# Case Study: An Antibody Fv Against the Phage Repressor RstR

The target is the cryptic phage CTXphi transcriptional repressor RstR, or possibly one domain of it.

Target sequence: MFSSKIRDLRVERDLNQEEVANGIGVGKNTYLAYEKGTQSPKLETVEKLAKFYGVPIAELVSDSETNIDEKLKSKIRMIESLDEPEKESLFILMEALLMRSKSREIQKEFR

Starting antibody, heavy and light variable domains, each numbered sequentially: VH: EVQLVESGGGLVQPGGSLRLSCAASGYTFSTGRINWVRQAPGKGLEWVGWISTRTGRTTYAADFKRRFTFSLDTSKSTAYLQMNSLRAEDTAVYYCAKENGESIYSEGTLDVWGQGTLVTVSS VL: DIQLTQSPSSLSASVGDRVTITCSASQDIYEALNWYQQKPGKAPKVLIYFASFLASGVPSRFSGSGSGTDFTLTISSLQPEDFATYYCQQPYSDPLTFGQGTKVEIK

Predicted starting complex, target first:
């Protein structure tokens, strides 16, 4: 689950909720709502969390059986309604983002 | 059974130093924070700070930053409080307490306390 | 730093009485407030966490309520073993802080 994943990352680094909230530019209560699962962050906020923790976005959103999982299923249905040029553009973007994520991971290993 | 046992208290002269120990048992030591809390005779509870048994990160209350230092011996599941430049107002019972971190609701809750060890600073 | 102020500082009560203790925070701490009981010569023991959650093994006569800046600990029917000093504590922000304590004595 996204909410438990962001909590695990925070606890693993021994950070307070206030420190993460400050690092991504939200209020502490808003961040607490993300960890509770009572509020879902926008993609921009998920990107800030990934950057703050130094992890790929995919790690934050890959959990199964969550609001994110249901959103992914909904988006798959939406993709089925796209025409072929639109689908191709989406798949190219997805591949580019995955390649960027893998490149960052390889750079960590060489440091 | 989760237990914390403090030791190392005693009588010390002003300006002296003392190291307290907090031996933990009955749980996985590396899973949380050990907090130190003191209580002067007849007075309330005062937070001294915490040390993460996971990362070694420390946070101190402002009054103690320069004189008190936390450390760990993870092989013995033990936390230490090194107190330097002791003053009469440091006379207190010193407790170590385990922070509960099982859920977002229990974070910062001190759910297991040691029995305390008395530090007396007197000439 | 977040200051916690308890009221009253002390009270006298009889077995069976309903006892209410308040804790007021200097800023909004939402539900991040814990209550501890301490008997003479003993370490504190957690009673309530997150304003209203009862800690394991704590009798149901203890309850907590409140949010924001104003919090209450209630003992619905005081028992002989409840004569002690009670502290609130906030884990919302470092430094962790405690209230000054409320001593509950036998009338």
């Amino acid at each position: 689950m996204f909410s438990s994943k962001i909590r695990d990352l925070r606890v693993e680094r021994d950070l307070n909720q206030e420190e993460v909230a400050n690092g991504i530019g939200v209020g502490k209560n808003t961040y607490l709502a993300y960890e509770k699962g009572t509020q879902s962050p926008k993609l921009e906020t998920v990107e800030k969390l990934a950057k703050f923790y130094g992890v790929p976005i995919a790690e934050l959103v890959s959990d199964s059986e969550t609001n994110i999982d249901e959103k992914l299923k909904s988006k798959i249905r939406m993709i089925e309604s796209l025409d072929e040029p639109e689908k191709e553009s989406l798949f190219i973007l997805m591949e580019a983002l995955l390649m960027r994520s893998k490149s960052r991971e390889i750079q960590k290993e060489f440091r | 059974e989760v237990q914390l046992v403090e030791s190392g208290g005693g009588l010390v002269q002003p300006g002296g130093s003392l190291r307290l120990s907090c031996a933990a048992s009955g749980y996985t030591f590396s899973t949380g924070r050990i907090n130190w809390v003191r209580q002067a005779p007849g007075k309330g509870l005062e937070w001294v700070g915490w040390i993460s048994t996971r990362t070694g990160r420390t946070t101190y209350a402002a009054d103690f930053k320069r004189r008190f230092t936390f450390s760990l011996d993870t092989s013995k599941s033990t936390a230490y409080l090194q107190m330097n430049s002791l003053r009469a107002e440091d006379t207190a019972v010193y407790y170590c307490a385990k922070e509960n971190g099982e859920s977002i609701y229990s974070e910062g809750t001190l759910d297991v306390w040691g029995q305390g060890t008395l530090v007396t600073v007197s000439s | 730093d977040i200051q916690l102020t308890q009221s009253p500082s002390s009270l006298s009560a009889s077995v069976g009485d309903r006892v209410t203790i308040t804790c007021s925070a200097s800023q909004d701490i939402y539900e991040a407030l814990n209550w501890y009981q301490q008997k003479p010569g003993k370490a504190p023991k957690v009673l309530i966490y997150f304003a209203s959650f009862l800690a394991s093994g704590v009798p149901s006569r203890f309850s907590g309520s409140g949010s924001g800046t104003d919090f209450t600990l209630t003992i619905s029917s005081l028992q002989p073993e409840d004569f002690a000093t009670y502290y609130c504590q906030q884990p919302y922000s470092d430094p962790l802080t405690f209230g000054q304590g409320t001593k509950v004595e036998i009338k």

Every structure and binding effect described here is calculated, not measured, and only experiment could confirm it.

## Threonine at heavy 101, phenylalanine at light 93

Here is how matters stand with threonine in place of heavy Gly101 and phenylalanine in place of light Ser93: the design is predicted to bind the target worse than the starting antibody, which remains the reference. Gly101, in the third heavy-chain loop (CDR-H3), makes a hydrogen bond through its backbone to target Arg7. Ser93, in CDR-L3, hydrogen-bonds to target Glu18. The replaced design has no reliably modelled placement, so the fate of these contacts is unknown. Phenylalanine's side chain cannot hydrogen-bond as serine's does, which may contribute, but the two replacements cannot be separated.

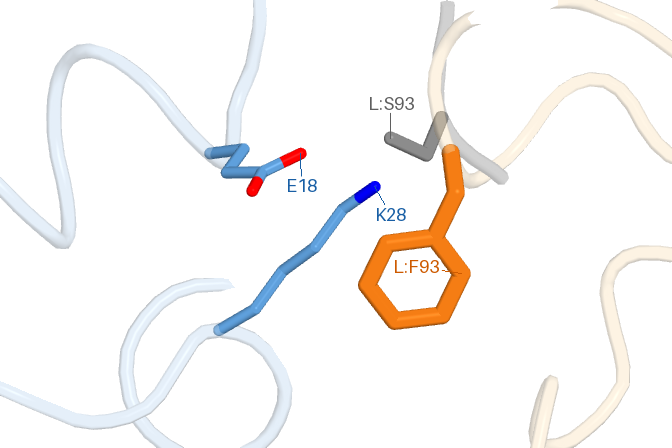
Close-up of phenylalanine in place of light Ser93, with the old side chain in gray, the new one in orange, and target residues Glu18 and Lys28 in blue. In every panel, a dashed line is a polar contact in that particular model; the text counts only contacts that most of the models share.

## Tyrosine at heavy 57, alanine at heavy 105

With tyrosine in place of heavy Arg57 and alanine in place of heavy Tyr105, the target is expected to be engaged worse than by the reference, which is kept. Arg57, in CDR-H2, pairs its positive charge with target Glu19 and hydrogen-bonds to the backbone of target Asp14. Tyr105, in CDR-H3, has only slight contact with target Lys36. The model does not settle on a trustworthy pose for the new design. Tyrosine carries no positive charge to offer Glu19, a plausible reason for the loss, though the alanine may also play a part.

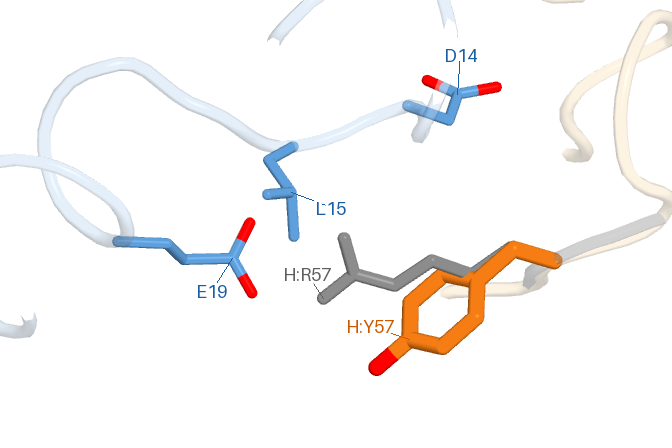
Close-up of tyrosine in place of heavy Arg57, laid onto the earlier design's pose, with target residues Asp14, Leu15 and Glu19.

## Glutamine at heavy 102, aspartate at heavy 107

Consider glutamine in place of heavy Glu102 together with aspartate in place of heavy Glu107. The pair is predicted to hurt binding to the target, and the reference stands. Both residues lie in CDR-H3. Glu102 only grazes target Arg7, whereas Glu107 forms salt bridges with target Arg7 and Arg10, despite having the like charge of target Glu35 nearby. Aspartate keeps the negative charge on a shorter side chain, so it may reach the two arginines less well. That remains a guess, because the new contacts are not modelled with confidence and glutamine arrives at the same time.

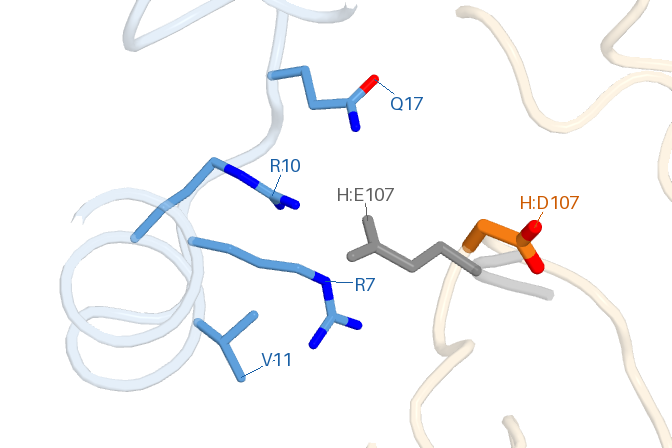
Close-up of aspartate in place of heavy Glu107, laid onto the earlier design's pose, with target residues Arg7, Arg10, Val11 and Gln17.

## Asparagine at heavy 103, methionine at light 30

Should asparagine take the place of heavy Ser103 and methionine that of light Tyr30, recognition of the target is predicted to improve. This design becomes the reference. In CDR-H3, residue 103 hydrogen-bonds to target Arg7 through its backbone, and that contact is the same with either side chain. In CDR-L1, Tyr30 rests against target Asn29, while Met30 covers Asn29 and also target Leu32. Methionine is flexible and nonpolar, so contact with a leucine suits it. This is the visible gain, but the asparagine cannot be excluded as a contributor.

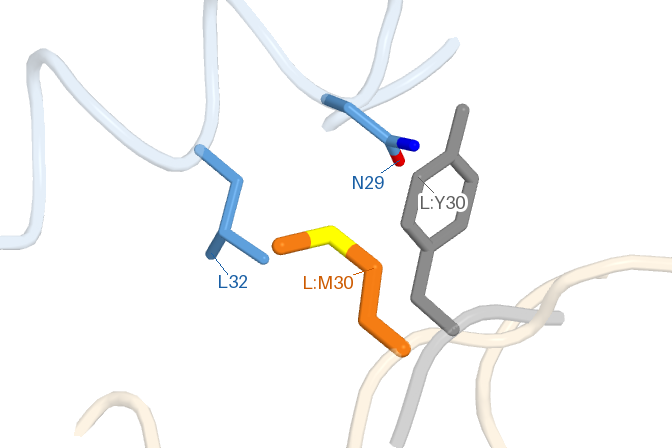
Close-up of methionine in place of light Tyr30, with target residues Asn29 and Leu32.

## Glutamine at heavy 102 and heavy 107

The verdict on glutamine in place of both heavy Glu102 and heavy Glu107 is that the design is predicted to bind the target far worse. The reference is unchanged. Glu107 again brings the salt bridges to target Arg7 and Arg10, and Glu102 little more than a touch on Arg7. Glutamine is close to glutamate in size but uncharged, so the likeliest inference is that the charge at 107 matters. The replaced design has no dependable pose to confirm this, and the change at 102 is not tested alone.

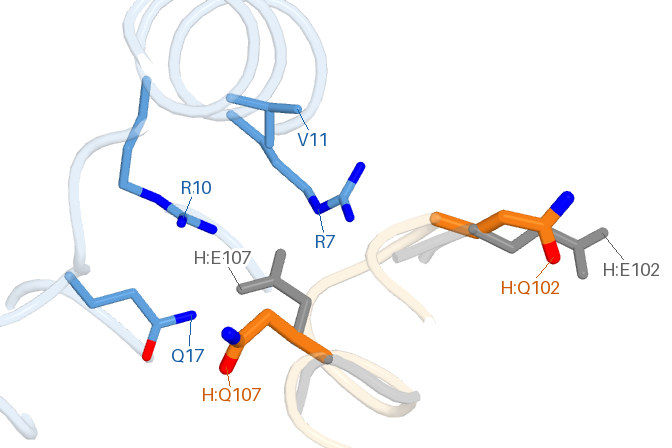
Close-up of glutamine in place of heavy Glu107 and heavy Glu102, laid onto the earlier design's pose, with target residues Arg7, Arg10, Val11 and Gln17.

## Leucine at heavy 33, aspartate at heavy 102

With leucine in place of heavy Arg33 and aspartate in place of heavy Glu102, the target is predicted to be engaged far worse than by the reference, which carries on. Arg33, in CDR-H1, forms a salt bridge with target Asp14 and a hydrogen bond to target Asn16. Leucine can do neither with its side chain, and this probably accounts for much of the damage. Aspartate at 102 retains the negative charge of a residue that has little contact to begin with. Still, the two changes come together, and where the new side chains settle is uncertain.

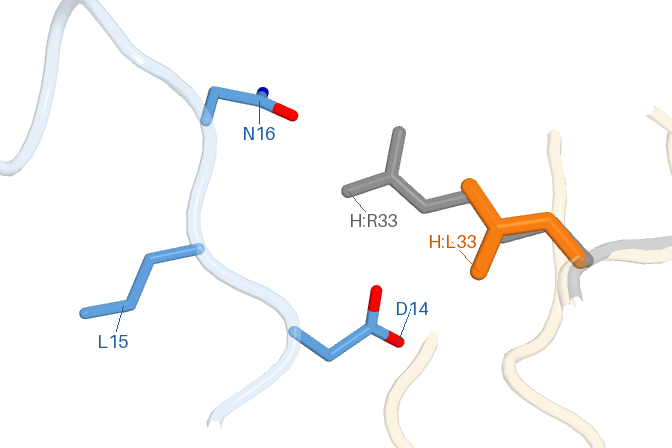
Close-up of leucine in place of heavy Arg33, laid onto the earlier design's pose, with target residues Asp14, Leu15 and Asn16.

## Histidine at heavy 50

Next comes histidine in place of heavy Trp50, a single replacement. It is predicted to weaken binding to the target, and the reference is retained. Trp50, in CDR-H2, makes only marginal contact with target Asp14 and Asn16, and His50 makes no lasting contact at all. The larger differences lie around it: heavy Arg33 and light Asp94 lose their hydrogen bonds to Asn16, and heavy Ser52 no longer rests on Asp14, while heavy Ile104 gains contact with target Lys36. Histidine is smaller than tryptophan, so it may support its neighbors less well.

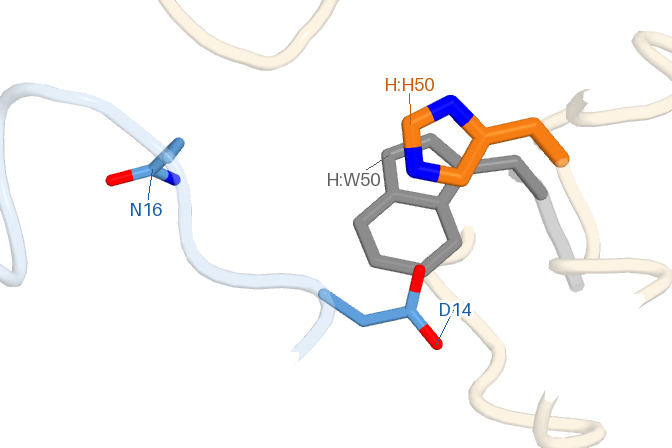
Close-up of histidine in place of heavy Trp50, with target residues Asp14 and Asn16.

## Isoleucine at heavy 55 and heavy 101

Should isoleucine replace both heavy Thr55 and heavy Gly101, recognition of the target is predicted to continue nearly unaltered. The reference is not displaced. In CDR-H2, Thr55 hydrogen-bonds to target Asp14 and lies against it; isoleucine keeps the contact but, lacking a hydroxyl, loses the hydrogen bond. In CDR-H3, residue 101 keeps its backbone hydrogen bond to target Arg7. Heavy Ile104 exchanges contact with target Leu32 for contact with Lys36. Small gains and losses may cancel, but the contacts do not prove it.

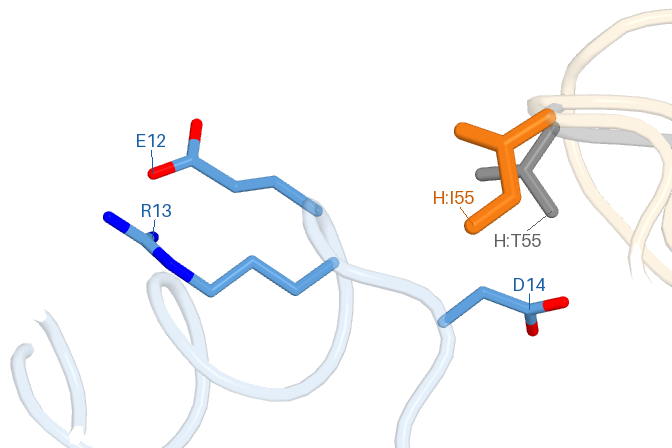
Close-up of isoleucine in place of heavy Thr55, with target residues Glu12, Arg13 and Asp14.

## Lysine at heavy 54, valine at heavy 104

As for lysine in place of heavy Arg54 and valine in place of heavy Ile104, the design is predicted to bind the target better, and it becomes the reference. Lys54, in CDR-H2, keeps the hydrogen bond to the backbone of target Val11 but gives up Arg54's contact with target Glu12. In CDR-H3, Val104 leaves target Leu32, stays against Glu35 and adds Lys36. Heavy Tyr105 and light Phe50 now also lie against Lys36, and light Asp28 hydrogen-bonds to target Asn29. Against that, heavy Ser52 loses contact with Asp14, and light Asp94 its hydrogen bond to Asn16. The smaller valine may let neighbors come nearer Lys36, but credit cannot be divided between the two replacements.

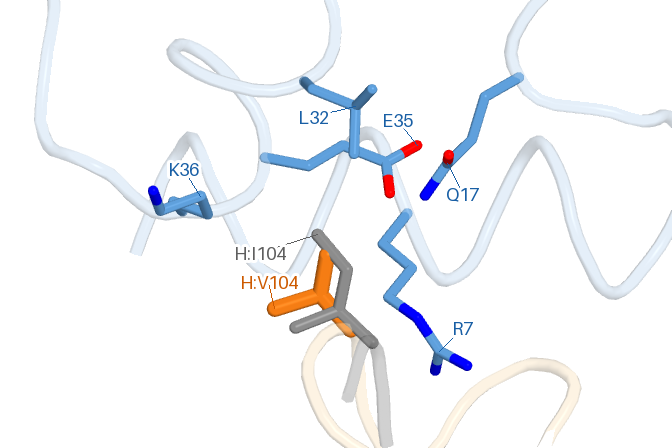
Close-up of valine in place of heavy Ile104, with target residues Arg7, Gln17, Leu32, Glu35 and Lys36.

## Aspartate at light 30

With aspartate in place of light Met30, the target is predicted to be engaged better than by the reference, and this design takes over that role. The replacement stands alone, so the gain belongs to it. Met30 lies against target Asn29 and Leu32. Asp30 gives up Asn29, keeps Leu32 and forms a salt bridge with target Lys36. The likely reason is simple: a negative side chain meets a positive one.

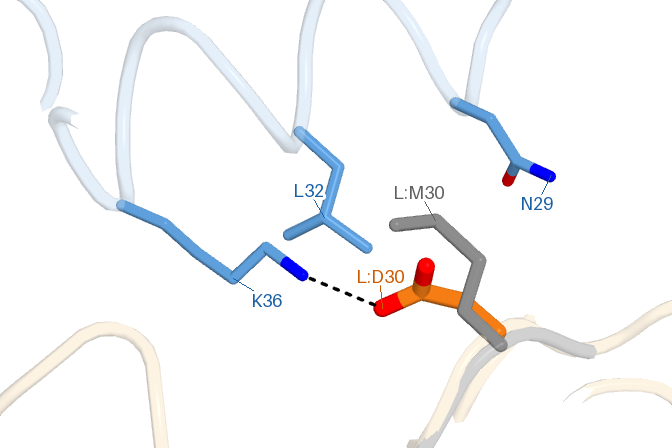
Close-up of aspartate in place of light Met30, with target residues Asn29, Leu32 and Lys36.

## Arginine at heavy 54, alanine at heavy 107

Now take arginine in place of heavy Lys54, which restores the starting residue, and alanine in place of heavy Glu107. Together they are predicted to harm binding to the target severely, and the reference is kept. Lys54 hydrogen-bonds to the backbone of target Val11; Glu107 holds its salt bridges to target Arg7 and Arg10. Alanine has neither the charge nor the length to replace them, which is the more probable cause. The share due to arginine is unknown, and the model offers no firm view of the new interface.

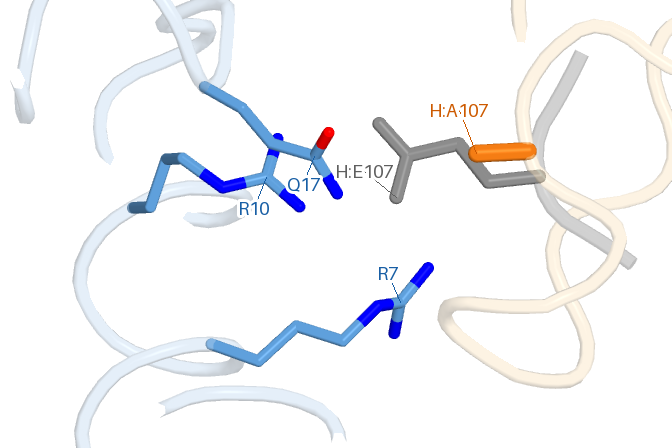
Close-up of alanine in place of heavy Glu107, laid onto the earlier design's pose, with target residues Arg7, Arg10 and Gln17.

## Asparagine at heavy 105 and light 30

Should asparagine replace both heavy Tyr105 and light Asp30, recognition of the target is predicted to deteriorate. The reference holds. Tyr105 lies against target Lys36, and Asn105 finds no stable partner. Asn30 still touches target Leu32 but loses the salt bridge to Lys36, as expected of a side chain similar in size but without charge. Both losses fall on the same lysine, and the design does not show which costs more.

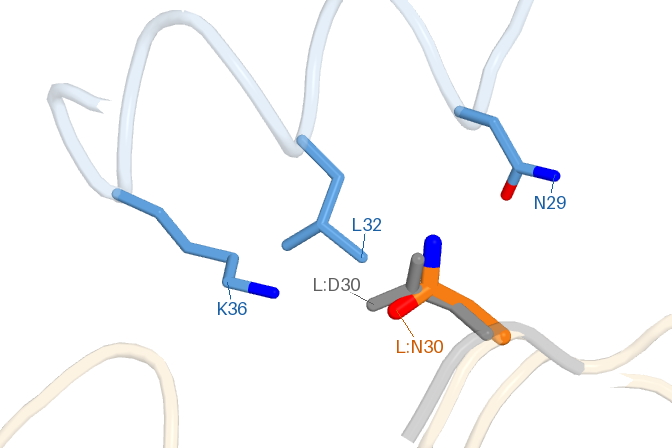
Close-up of asparagine in place of light Asp30, with target residues Asn29, Leu32 and Lys36.

## Alanine at heavy 99, leucine at heavy 101

The outcome for alanine in place of heavy Glu99 and leucine in place of heavy Gly101 is that the design is predicted to bind the target better. It becomes the reference. Both positions are in CDR-H3. Neither Glu99 nor Ala99 has a stable target contact, and residue 101 keeps its backbone hydrogen bond to target Arg7. Elsewhere, heavy Arg33 gains a hydrogen bond to the backbone of target Asp14, while light Asp28 loses its bond to Asn29. These contacts do not clearly explain the improvement or assign it to either replacement.

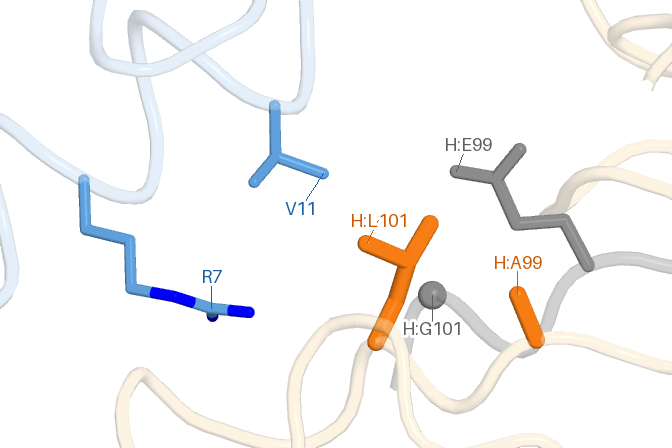
Close-up of leucine in place of heavy Gly101 and alanine in place of heavy Glu99, with target residues Arg7 and Val11.

## Glutamate at heavy 103, aspartate at heavy 105

With glutamate in place of heavy Asn103 and aspartate in place of heavy Tyr105, the target is predicted to be engaged far worse than by the reference, which remains in force. Glu103 keeps the backbone hydrogen bond to target Arg7 and adds side-chain contact with it. However, heavy Glu107 loses its salt bridge to Arg7, Asp105 loses Tyr105's contact with target Lys36, and heavy Lys54 leaves target Glu12. A second acid near Arg7 may compete with Glu107, though the aspartate could be equally to blame.

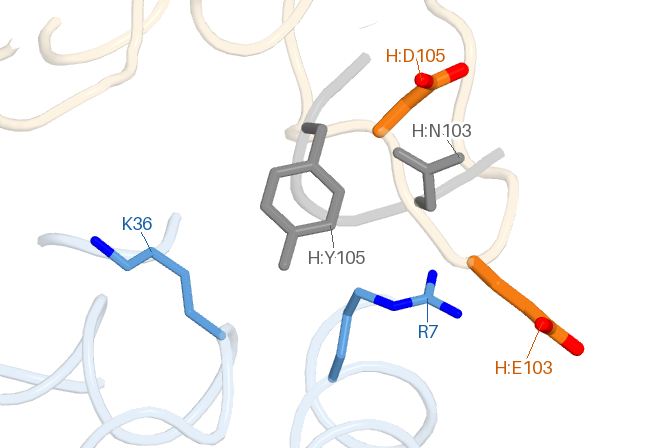
Close-up of glutamate in place of heavy Asn103 and aspartate in place of heavy Tyr105, with target residues Arg7 and Lys36.

## Methionine at heavy 55, glutamine at light 50

Turn to methionine in place of heavy Thr55 and glutamine in place of light Phe50. The combination is predicted to impair binding to the target, so the reference is unchanged. Met55 touches target Arg13 and Asp14 but lacks threonine's hydrogen bond to Asp14. In CDR-L2, Phe50 lies against target Lys36, where Gln50 has only a trace of contact. Heavy Arg33 also loses its bond to the Asp14 backbone, outweighing, it seems, new light-chain contacts from Asp28 to Asn29 and from Tyr92 to Leu32. Which replacement does more harm is unresolved.

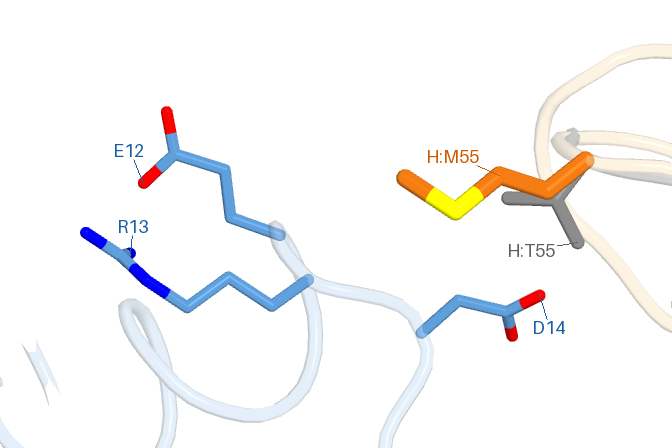
Close-up of methionine in place of heavy Thr55, with target residues Glu12, Arg13 and Asp14.

## Isoleucine at heavy 101

Should isoleucine replace heavy Leu101, recognition of the target is predicted to continue much as before, and the reference stays. The backbone hydrogen bond to target Arg7 persists, and Ile101 adds contact with target Val11. Leucine and isoleucine are equal in size and both nonpolar, which fits the near-equal result; the extra contact brings no evident benefit.

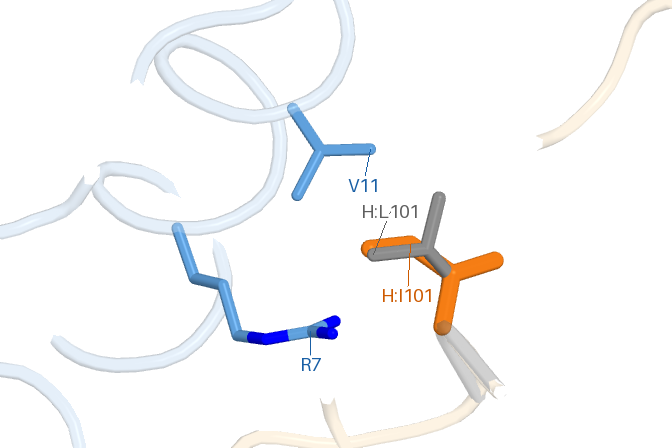
Close-up of isoleucine in place of heavy Leu101, with target residues Arg7 and Val11.

## The final design

The best design overall is the one with alanine at heavy 99 and leucine at heavy 101, built on the earlier gains. Relative to the starting antibody it also has lysine at heavy 54, asparagine at heavy 103, valine at heavy 104 and aspartate at light 30. It is predicted to bind far better than the start.

Final antibody, heavy and light variable domains: VH: EVQLVESGGGLVQPGGSLRLSCAASGYTFSTGRINWVRQAPGKGLEWVGWISTKTGRTTYAADFKRRFTFSLDTSKSTAYLQMNSLRAEDTAVYYCAKANLENVYSEGTLDVWGQGTLVTVSS VL: DIQLTQSPSSLSASVGDRVTITCSASQDIDEALNWYQQKPGKAPKVLIYFASFLASGVPSRFSGSGSGTDFTLTISSLQPEDFATYYCQQPYSDPLTFGQGTKVEIK

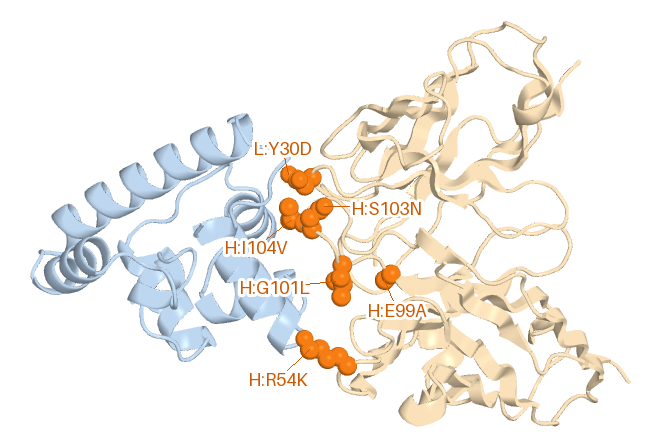
The whole final complex, with the target in pale blue, the binder in pale orange, and the side chains that differ from the start as orange spheres.

## What this target wants from a binder

The predictions favor a binder that matches charge with charge. At heavy 107 they favor glutamate, facing target Arg7 and Arg10: aspartate, glutamine and alanine all accompany losses, the last two large, though always beside a second replacement. Arginine is favored at heavy 33 and heavy 57, opposite target Asp14 and Glu19, with the same reservation.

Target Lys36 favors an acid at light 30, the clearest lesson here because aspartate gains on its own. Aromatic side chains at heavy 105 and light 50 also appear to suit this lysine, although their replacements are tested only in pairs. Tryptophan is favored over histidine at heavy 50, despite its slight direct contact.

Other positions are more permissive. Heavy 101 bonds through its backbone, and leucine and isoleucine there are predicted to serve about equally well. At heavy 55, threonine is a sound choice; isoleucine seems tolerable, methionine doubtful. Lysine at heavy 54 and valine at heavy 104 are favored as a pair.

What the predictions advise against is removing charge from the salt-bridging positions, crowding another acid in at heavy 103, or trading the aromatics near Lys36 for small or polar side chains.